The binder covered a surface of the DUF7508 domain-containing protein from Pseudomonadota made mostly of loops, bordered by a strand and a short helix. It was a 75-residue minibinder that laid two helices across this patch.

Target sequence: MSIRLDKPFQVLNEENIKPIQGHLGVYQLAEPNGYVIYIGYAGGRSLFGLNSELKKELKQRDGKETLFRYEINMQYISRYEELLMLHQVDFGELPERVQKEHPHKVGRLTPLA

Starting binder: SKEKRELTRRFKRFRAIQKKYYLEVKSNLERRLKRAIKKGESTSSIKRKLKRLYRAFKRNARESLEVFEEELAEL

Modelled complex:
Amino acid sequence: MSIRLDKPFQVLNEENIKPIQGHLGVYQLAEPNGYVIYIGYAGGRSLFGLNSELKKELKQRDGKETLFRYEINMQYISRYEELLMLHQVDFGELPERVQKEHPHKVGRLTPLA
Amino acid sequence: SKEKRELTRRFKRFRAIQKKYYLEVKSNLERRLKRAIKKGESTSSIKRKLKRLYRAFKRNARESLEVFEEELAEL
Repeated sequence: MSIRLDKPFQVLNEENIKPIQGHLGVYQLAEPNGYVIYIGYAGGRSLFGLNSELKKELKQRDGKETLFRYEINMQYISRYEELLMLHQVDFGELPERVQKEHPHKVGRLTPLA
Repeated sequence: SKEKRELTRRFKRFRAIQKKYYLEVKSNLERRLKRAIKKGESTSSIKRKLKRLYRAFKRNARESLEVFEEELAEL
């Protein structure tokens, strides 16, 4: 079982978000070439789960072409931290936006094990 | 109001989706537990997963209700 989130990407738009129900979980945003630029989650305080979080992301992208993928997971906190650690291992740092939003996580993540 | 009724309907559906998913994952873990018991294998990892799943479900349900009440009050 892969620990990476490697599902196929979808284009981030209203049509692709619409069928996504209010599950809790984690998601990634990427540039059209597949480079992950953000990792986020829909937790208990995300009133309508992944649907509402992805709608917020679409508005924040303000028309910039963006891809997304997600994983349903009720234990999203540990999964989110796992995905952050994997990104840091793969690319040497967290996505820039994550660093700005969560500066306390920079340098605190450890390899899985 | 119409907005309040729509928010409540969406919230009820949201809670049902979360509960259904929880019960599905729980059922899968319970079947694994039964197999481990019959085979005389260790059950501690499965029992920990069940406990963590339940705690996550309860926490998420509490938090979503709090946010729903906040949103409803703003309408």

All structures and binding outcomes here were predicted from models of the complex, not measured. Each design was built on, and compared with, the best one so far, called the incumbent.

## Design 1

We began with Gln18 to Asn, in the binder's first helix, where the glutamine rested against target Leu24. Predicted affinity increased, and this design became the incumbent. Asn18 formed a hydrogen bond to the backbone of target Gly22, probably because the shorter side chain held its amide at a suitable distance from that loop.

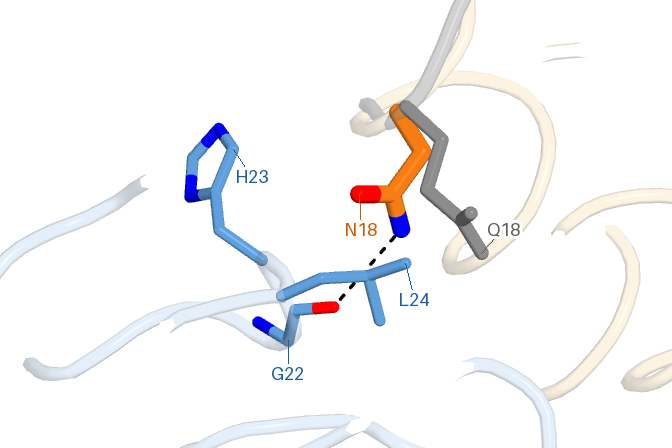
Gln18 to Asn near target Gly22, His23 and Leu24, with the old side chain gray, the new one orange and target residues blue. Only one of the repeated predictions is pictured each time, with dashes for its possible hydrogen bonds; the text goes by what most predictions agree on, which may be fewer bonds.

## Design 2

Binder Tyr21, a turn further along, lay across target His23, Ile72 and Met74. Changing Tyr21 to Thr decreased predicted affinity. The threonine hydrogen-bonded to His23 and still touched Met74, but no longer reached Ile72. The new bond apparently did not make up for the ring's broad contact.

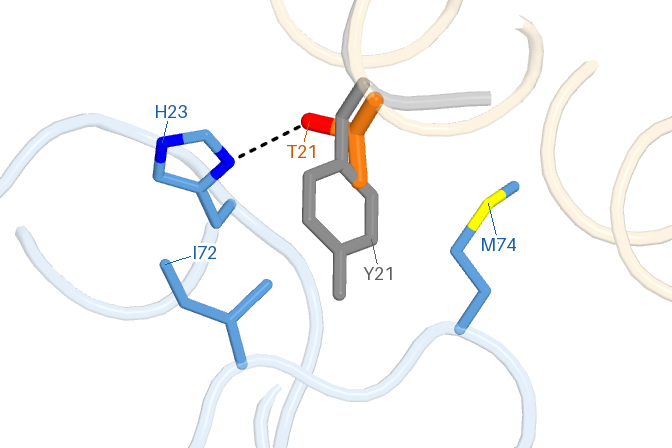
Tyr21 to Thr beside target His23, Ile72 and Met74.

## Design 3

Arg10 to Phe replaced a first-helix residue that leaned on target Phe48. Predicted affinity fell sharply, and the binder could not be placed reliably. With no trustworthy contacts to inspect, I could only suppose that a flexible, charged chain suited this spot better than a rigid ring.

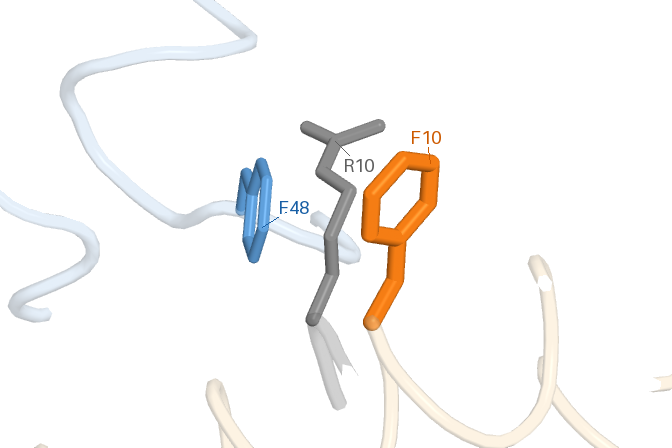
Arg10 to Phe next to target Phe48.

## Design 4

Ser64 to Gln and Phe68 to Trp came together in the second helix. The serine's backbone hydrogen-bonded to that of target Gly44, while the phenylalanine grazed target Leu47. The pair lowered predicted affinity.

Gln64 kept the backbone bond and nestled against Gly44, but Trp68 found no stable partner. Binder Leu7 and Phe11 lost touch with target Phe48 and Leu47, respectively. The added bulk may have shifted the helices, though neither replacement could be singled out.

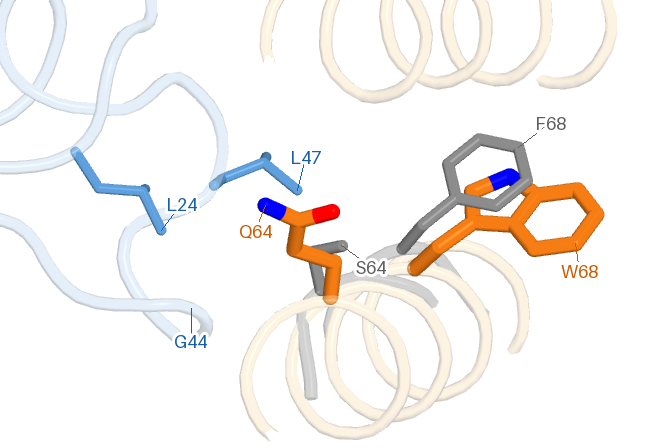
Ser64 to Gln and Phe68 to Trp, with target Leu24, Gly44 and Leu47.

## Design 5

Phe14 to Trp was combined with Tyr21 to Thr. Binder Phe14 sat among target Gly22, Leu24 and Phe48, and Tyr21 spanned target His23, Ile72 and Met74. A large decrease in predicted affinity followed, with no dependable model of the complex. Thr21 alone had cost less, so I suspected that the indole was too big for its niche, although it was never tried separately.

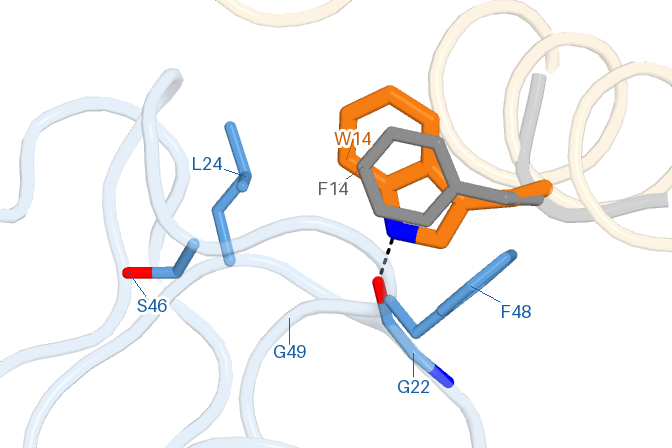
Phe14 to Trp among target Gly22, Leu24, Ser46, Phe48 and Gly49.

## Design 6

Next came Phe11 to Tyr and Ala56 to Glu. The phenylalanine contacted target Leu47, and the alanine, on the second helix, brushed target Met74 and Gln75. Predicted affinity dropped steeply, and the binder's position became uncertain. A hydroxyl beside leucine or a carboxylate in tight quarters could each have been costly to strip of water.

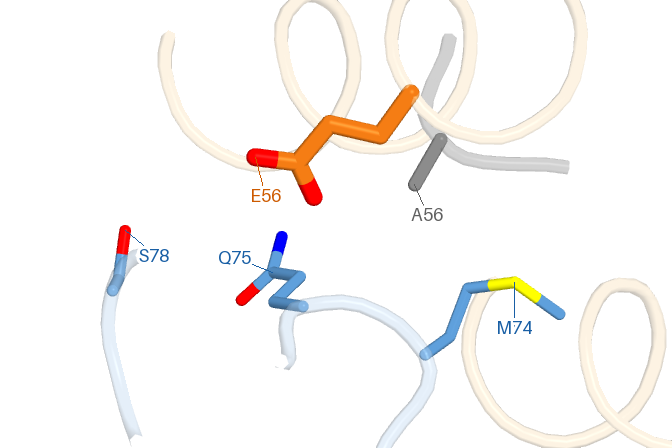
Ala56 to Glu near target Met74, Gln75 and Ser78.

## Design 7

Lys49 to Gln altered a second-helix residue with no lasting hold on the target. Predicted affinity was essentially unchanged, and the glutamine made no regular contact either. A hydrogen bond from binder Arg59 to target Tyr76 disappeared, as in designs 2 and 4, so its loss alone seemed a poor explanation for those decreases.

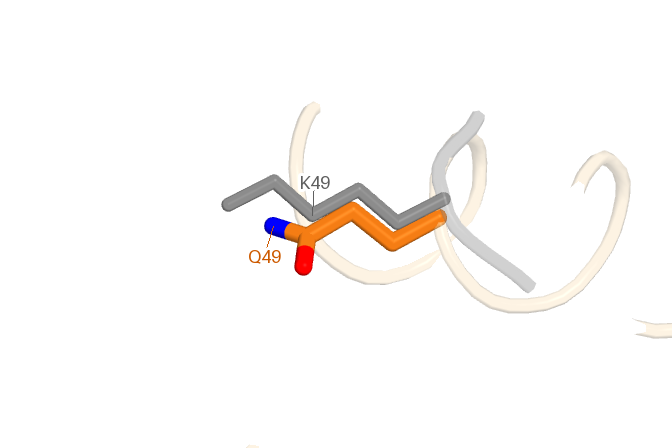
Lys49 to Gln, with no target residue close enough to be drawn.

## Design 8

Phe57 to Leu and Glu63 to Tyr changed two second-helix residues, the first touching target Met74 and the second target Gly44 and Arg45. Together they greatly decreased predicted affinity. Both new side chains kept the same partners, while binder Phe14 slipped off target Gly22. The contacts hardly explained so large a fall. Either less cover for the methionine or crowding by tyrosine might have contributed.

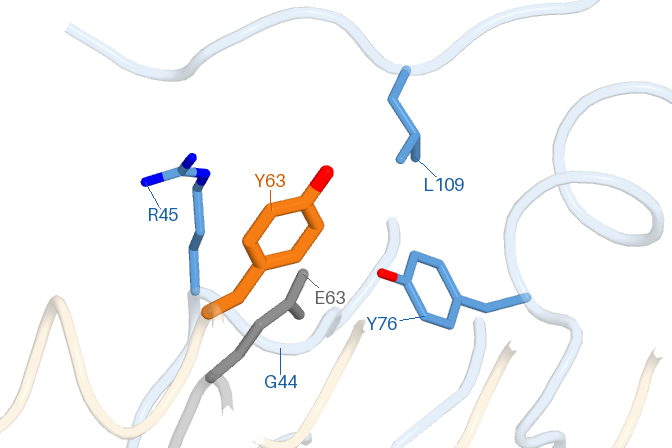
Glu63 to Tyr, with target Gly44, Arg45, Tyr76 and Leu109.

## Design 9

Val67 to Ile added a carbon where the second helix met target Arg45 and Leu47. Predicted affinity went down. Isoleucine touched the same residues, leaving no obvious cause; perhaps valine already filled the available space.

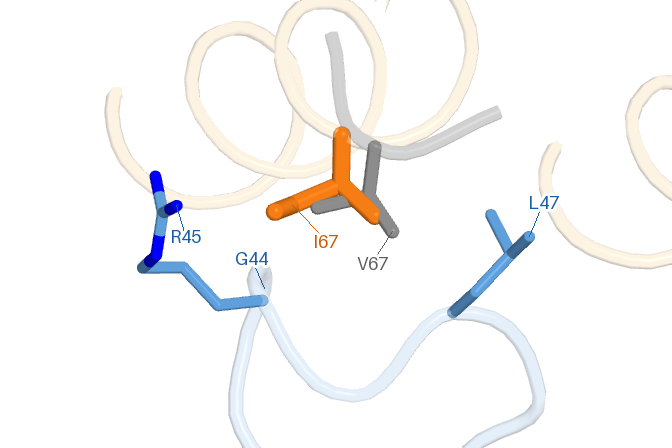
Val67 to Ile against target Gly44, Arg45 and Leu47.

## Design 10

Asn18 to Leu changed the binder residue that hydrogen-bonded to the backbone of target Gly22. The decrease in predicted affinity was large, and no convincing binding arrangement emerged. Leucine is close to asparagine in size but its side chain cannot hydrogen-bond. Taken with the glutamine result, this suggested that both polarity and reach mattered here.

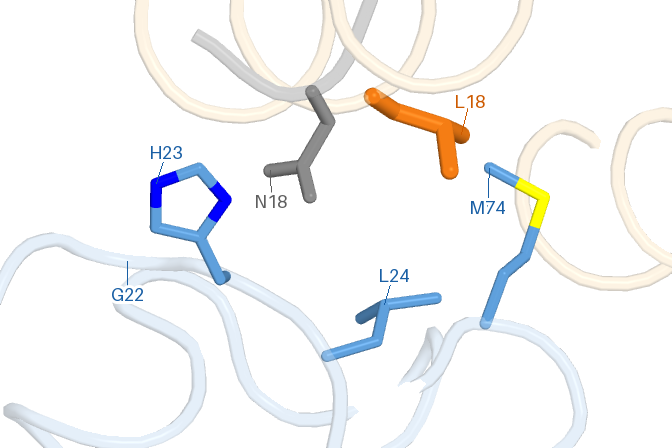
Asn18 to Leu near target Gly22, His23, Leu24 and Met74.

## Design 11

With Tyr21 to Gln, an amide replaced the binder ring covering target His23, Ile72 and Met74. Predicted affinity decreased, even though glutamine retained those neighbors and added a hydrogen bond to the backbone of target Leu24. As with threonine, a polar bond seemed insufficient to replace the aromatic surface in this incumbent.

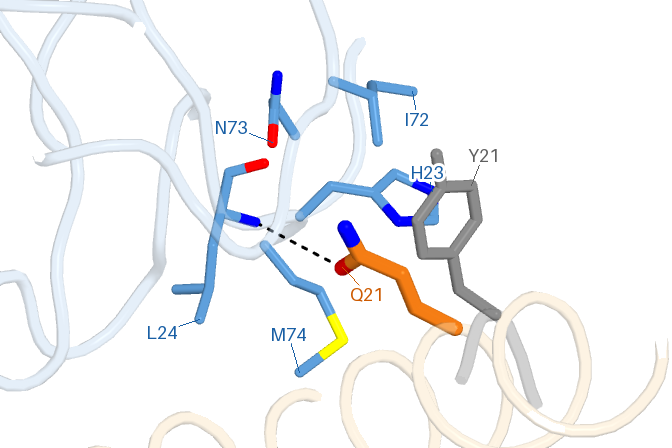
Tyr21 to Gln, with target His23, Leu24, Ile72, Asn73 and Met74.

## Design 12

Binder Glu63 lay along target Gly44 and Arg45. Changing Glu63 to His left predicted affinity about where it was, and the incumbent stayed. Histidine occupied the same place, suggesting that a negative charge was dispensable there despite the neighboring arginine.

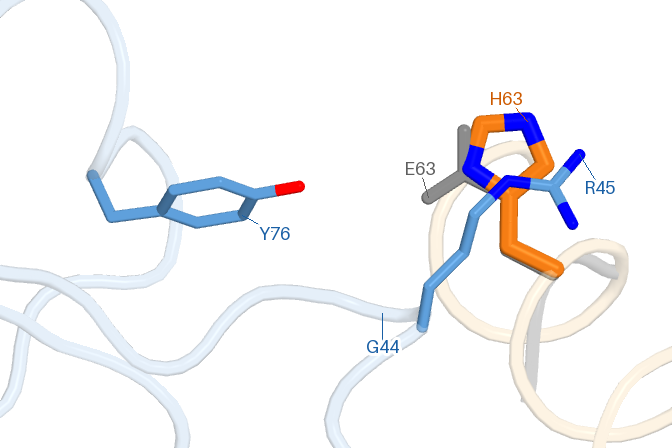
Glu63 to His beside target Gly44, Arg45 and Tyr76.

## Design 13

Asn60 to Ala trimmed a second-helix side chain that touched target Leu24 and hydrogen-bonded to the backbone of target Met74. Predicted affinity rose, making this the new incumbent.

Ala60 gave up that bond and settled against target Tyr76. Binder Asn18 gained contact with target His23 and Leu24, and binder Ala56 with target Gln75, while binder Tyr22 drew back from Met74. The smaller, helix-favoring residue probably let the binder seat more snugly.

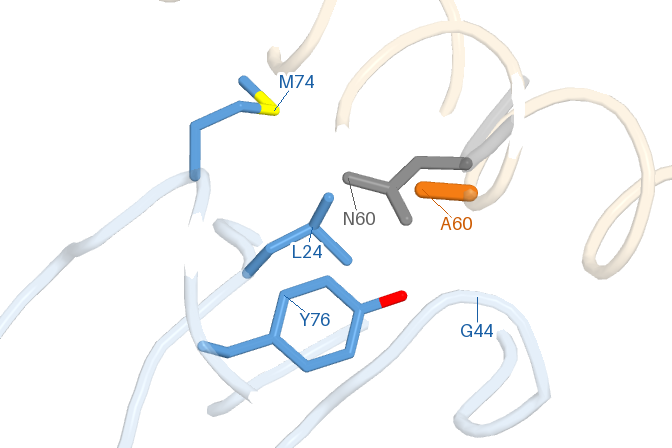
Asn60 to Ala among target Leu24, Gly44, Met74 and Tyr76.

## Design 14

Glu66 to Gln neutralized a binder residue that formed a salt bridge with target Arg45. There was no appreciable change in predicted affinity, so Glu66 was kept. Glutamine hydrogen-bonded to the same arginine, which apparently sufficed, perhaps because binder Glu70 still offered a countercharge.

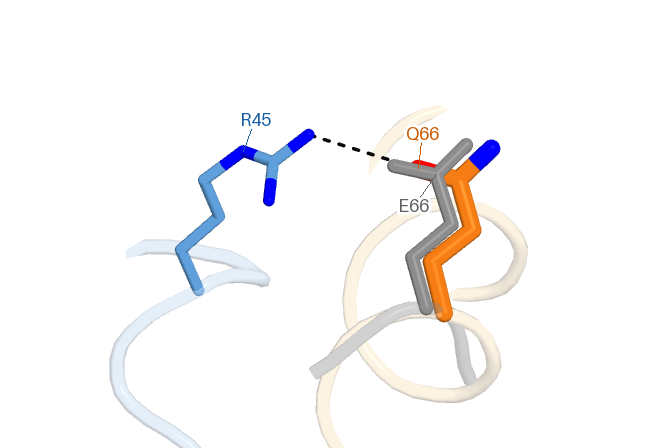
Glu66 to Gln facing target Arg45.

## Design 15

Tyr22 to Leu replaced a first-helix ring that by now only skimmed target Met74. Predicted affinity held roughly steady, and the replacement was not adopted. Leucine's contact was equally faint, as might be expected at the rim of the interface.

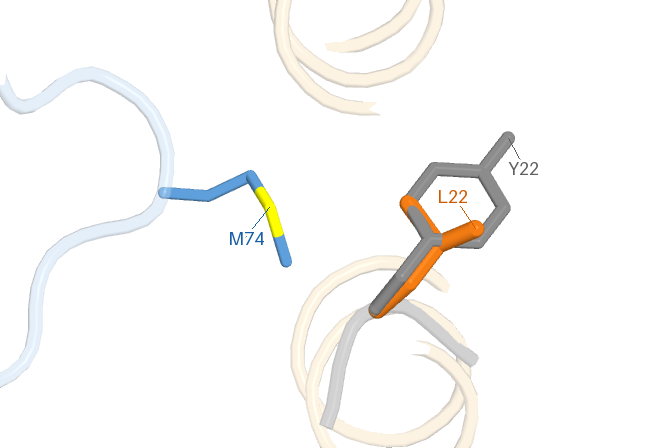
Tyr22 to Leu near target Met74.

## Design 16

Tyr21 to Thr was paired with Ala56 to Ser. The tyrosine still covered target His23, Ile72 and Met74, and the alanine abutted target Met74 and Gln75. Predicted affinity increased, and both replacements were kept.

Thr21 again hydrogen-bonded to His23 and touched Met74. Ser56 bonded to the Met74 backbone, and the backbone of binder Lys49 to Gln75. Threonine had been unfavorable in design 2, so its effect seemed to depend on its surroundings, perhaps Ser56, Ala60 or both. Serine was never tried alone, so the credit could not be divided.

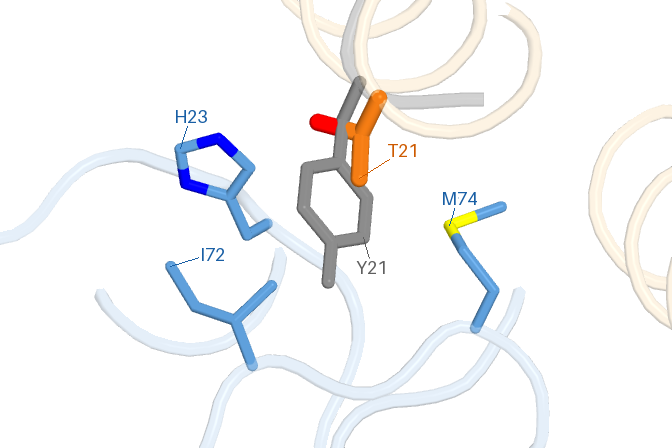
Tyr21 to Thr, shown with target His23, Ile72 and Met74.

## What the predictions favored

Design 16 was the best overall, carrying Gln18 to Asn, Tyr21 to Thr, Ala56 to Ser and Asn60 to Ala. Its predicted affinity was far above the starting binder's, and its interface was modeled with confidence.

Final binder: SKEKRELTRRFKRFRAINKKTYLEVKSNLERRLKRAIKKGESTSSIKRKLKRLYRSFKRAARESLEVFEEELAEL

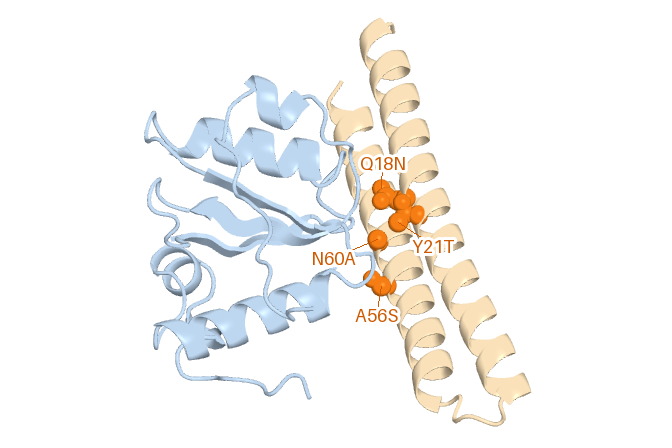
The final complex, with the target pale blue, the binder pale orange and side chains differing from the start as orange spheres.

The predictions favored a close-fitting hydrophobic face, with binder Leu7, Phe11, Phe14 and Val67 over the patch formed by target Leu24, Leu47 and Phe48. Arg10 was preferred to a ring beside target Phe48, and Phe57 remained against target Met74.

Along the target's loops, they favored short polar side chains: Asn18 for the backbone of target Gly22 and Leu24, and Thr21 with Ser56 for target His23 and the Met74 backbone. Binder position 60 did better small, and without Ala60 and Ser56, position 21 did better as tyrosine. The backbone of binder Ser64 bonded to target Gly44, while Glu66 and Glu70 paired with target Arg45, although position 66 tolerated a neutral amide. Binder positions 22, 49 and 63 also accepted alternatives.

The things to avoid were a hydrophobic residue at binder position 18, a ring at 10 and extra bulk at 67. Larger side chains at 11, 14, 56, 64 and 68, leucine at 57 and tyrosine at 63 also looked risky, though these appeared only in paired replacements.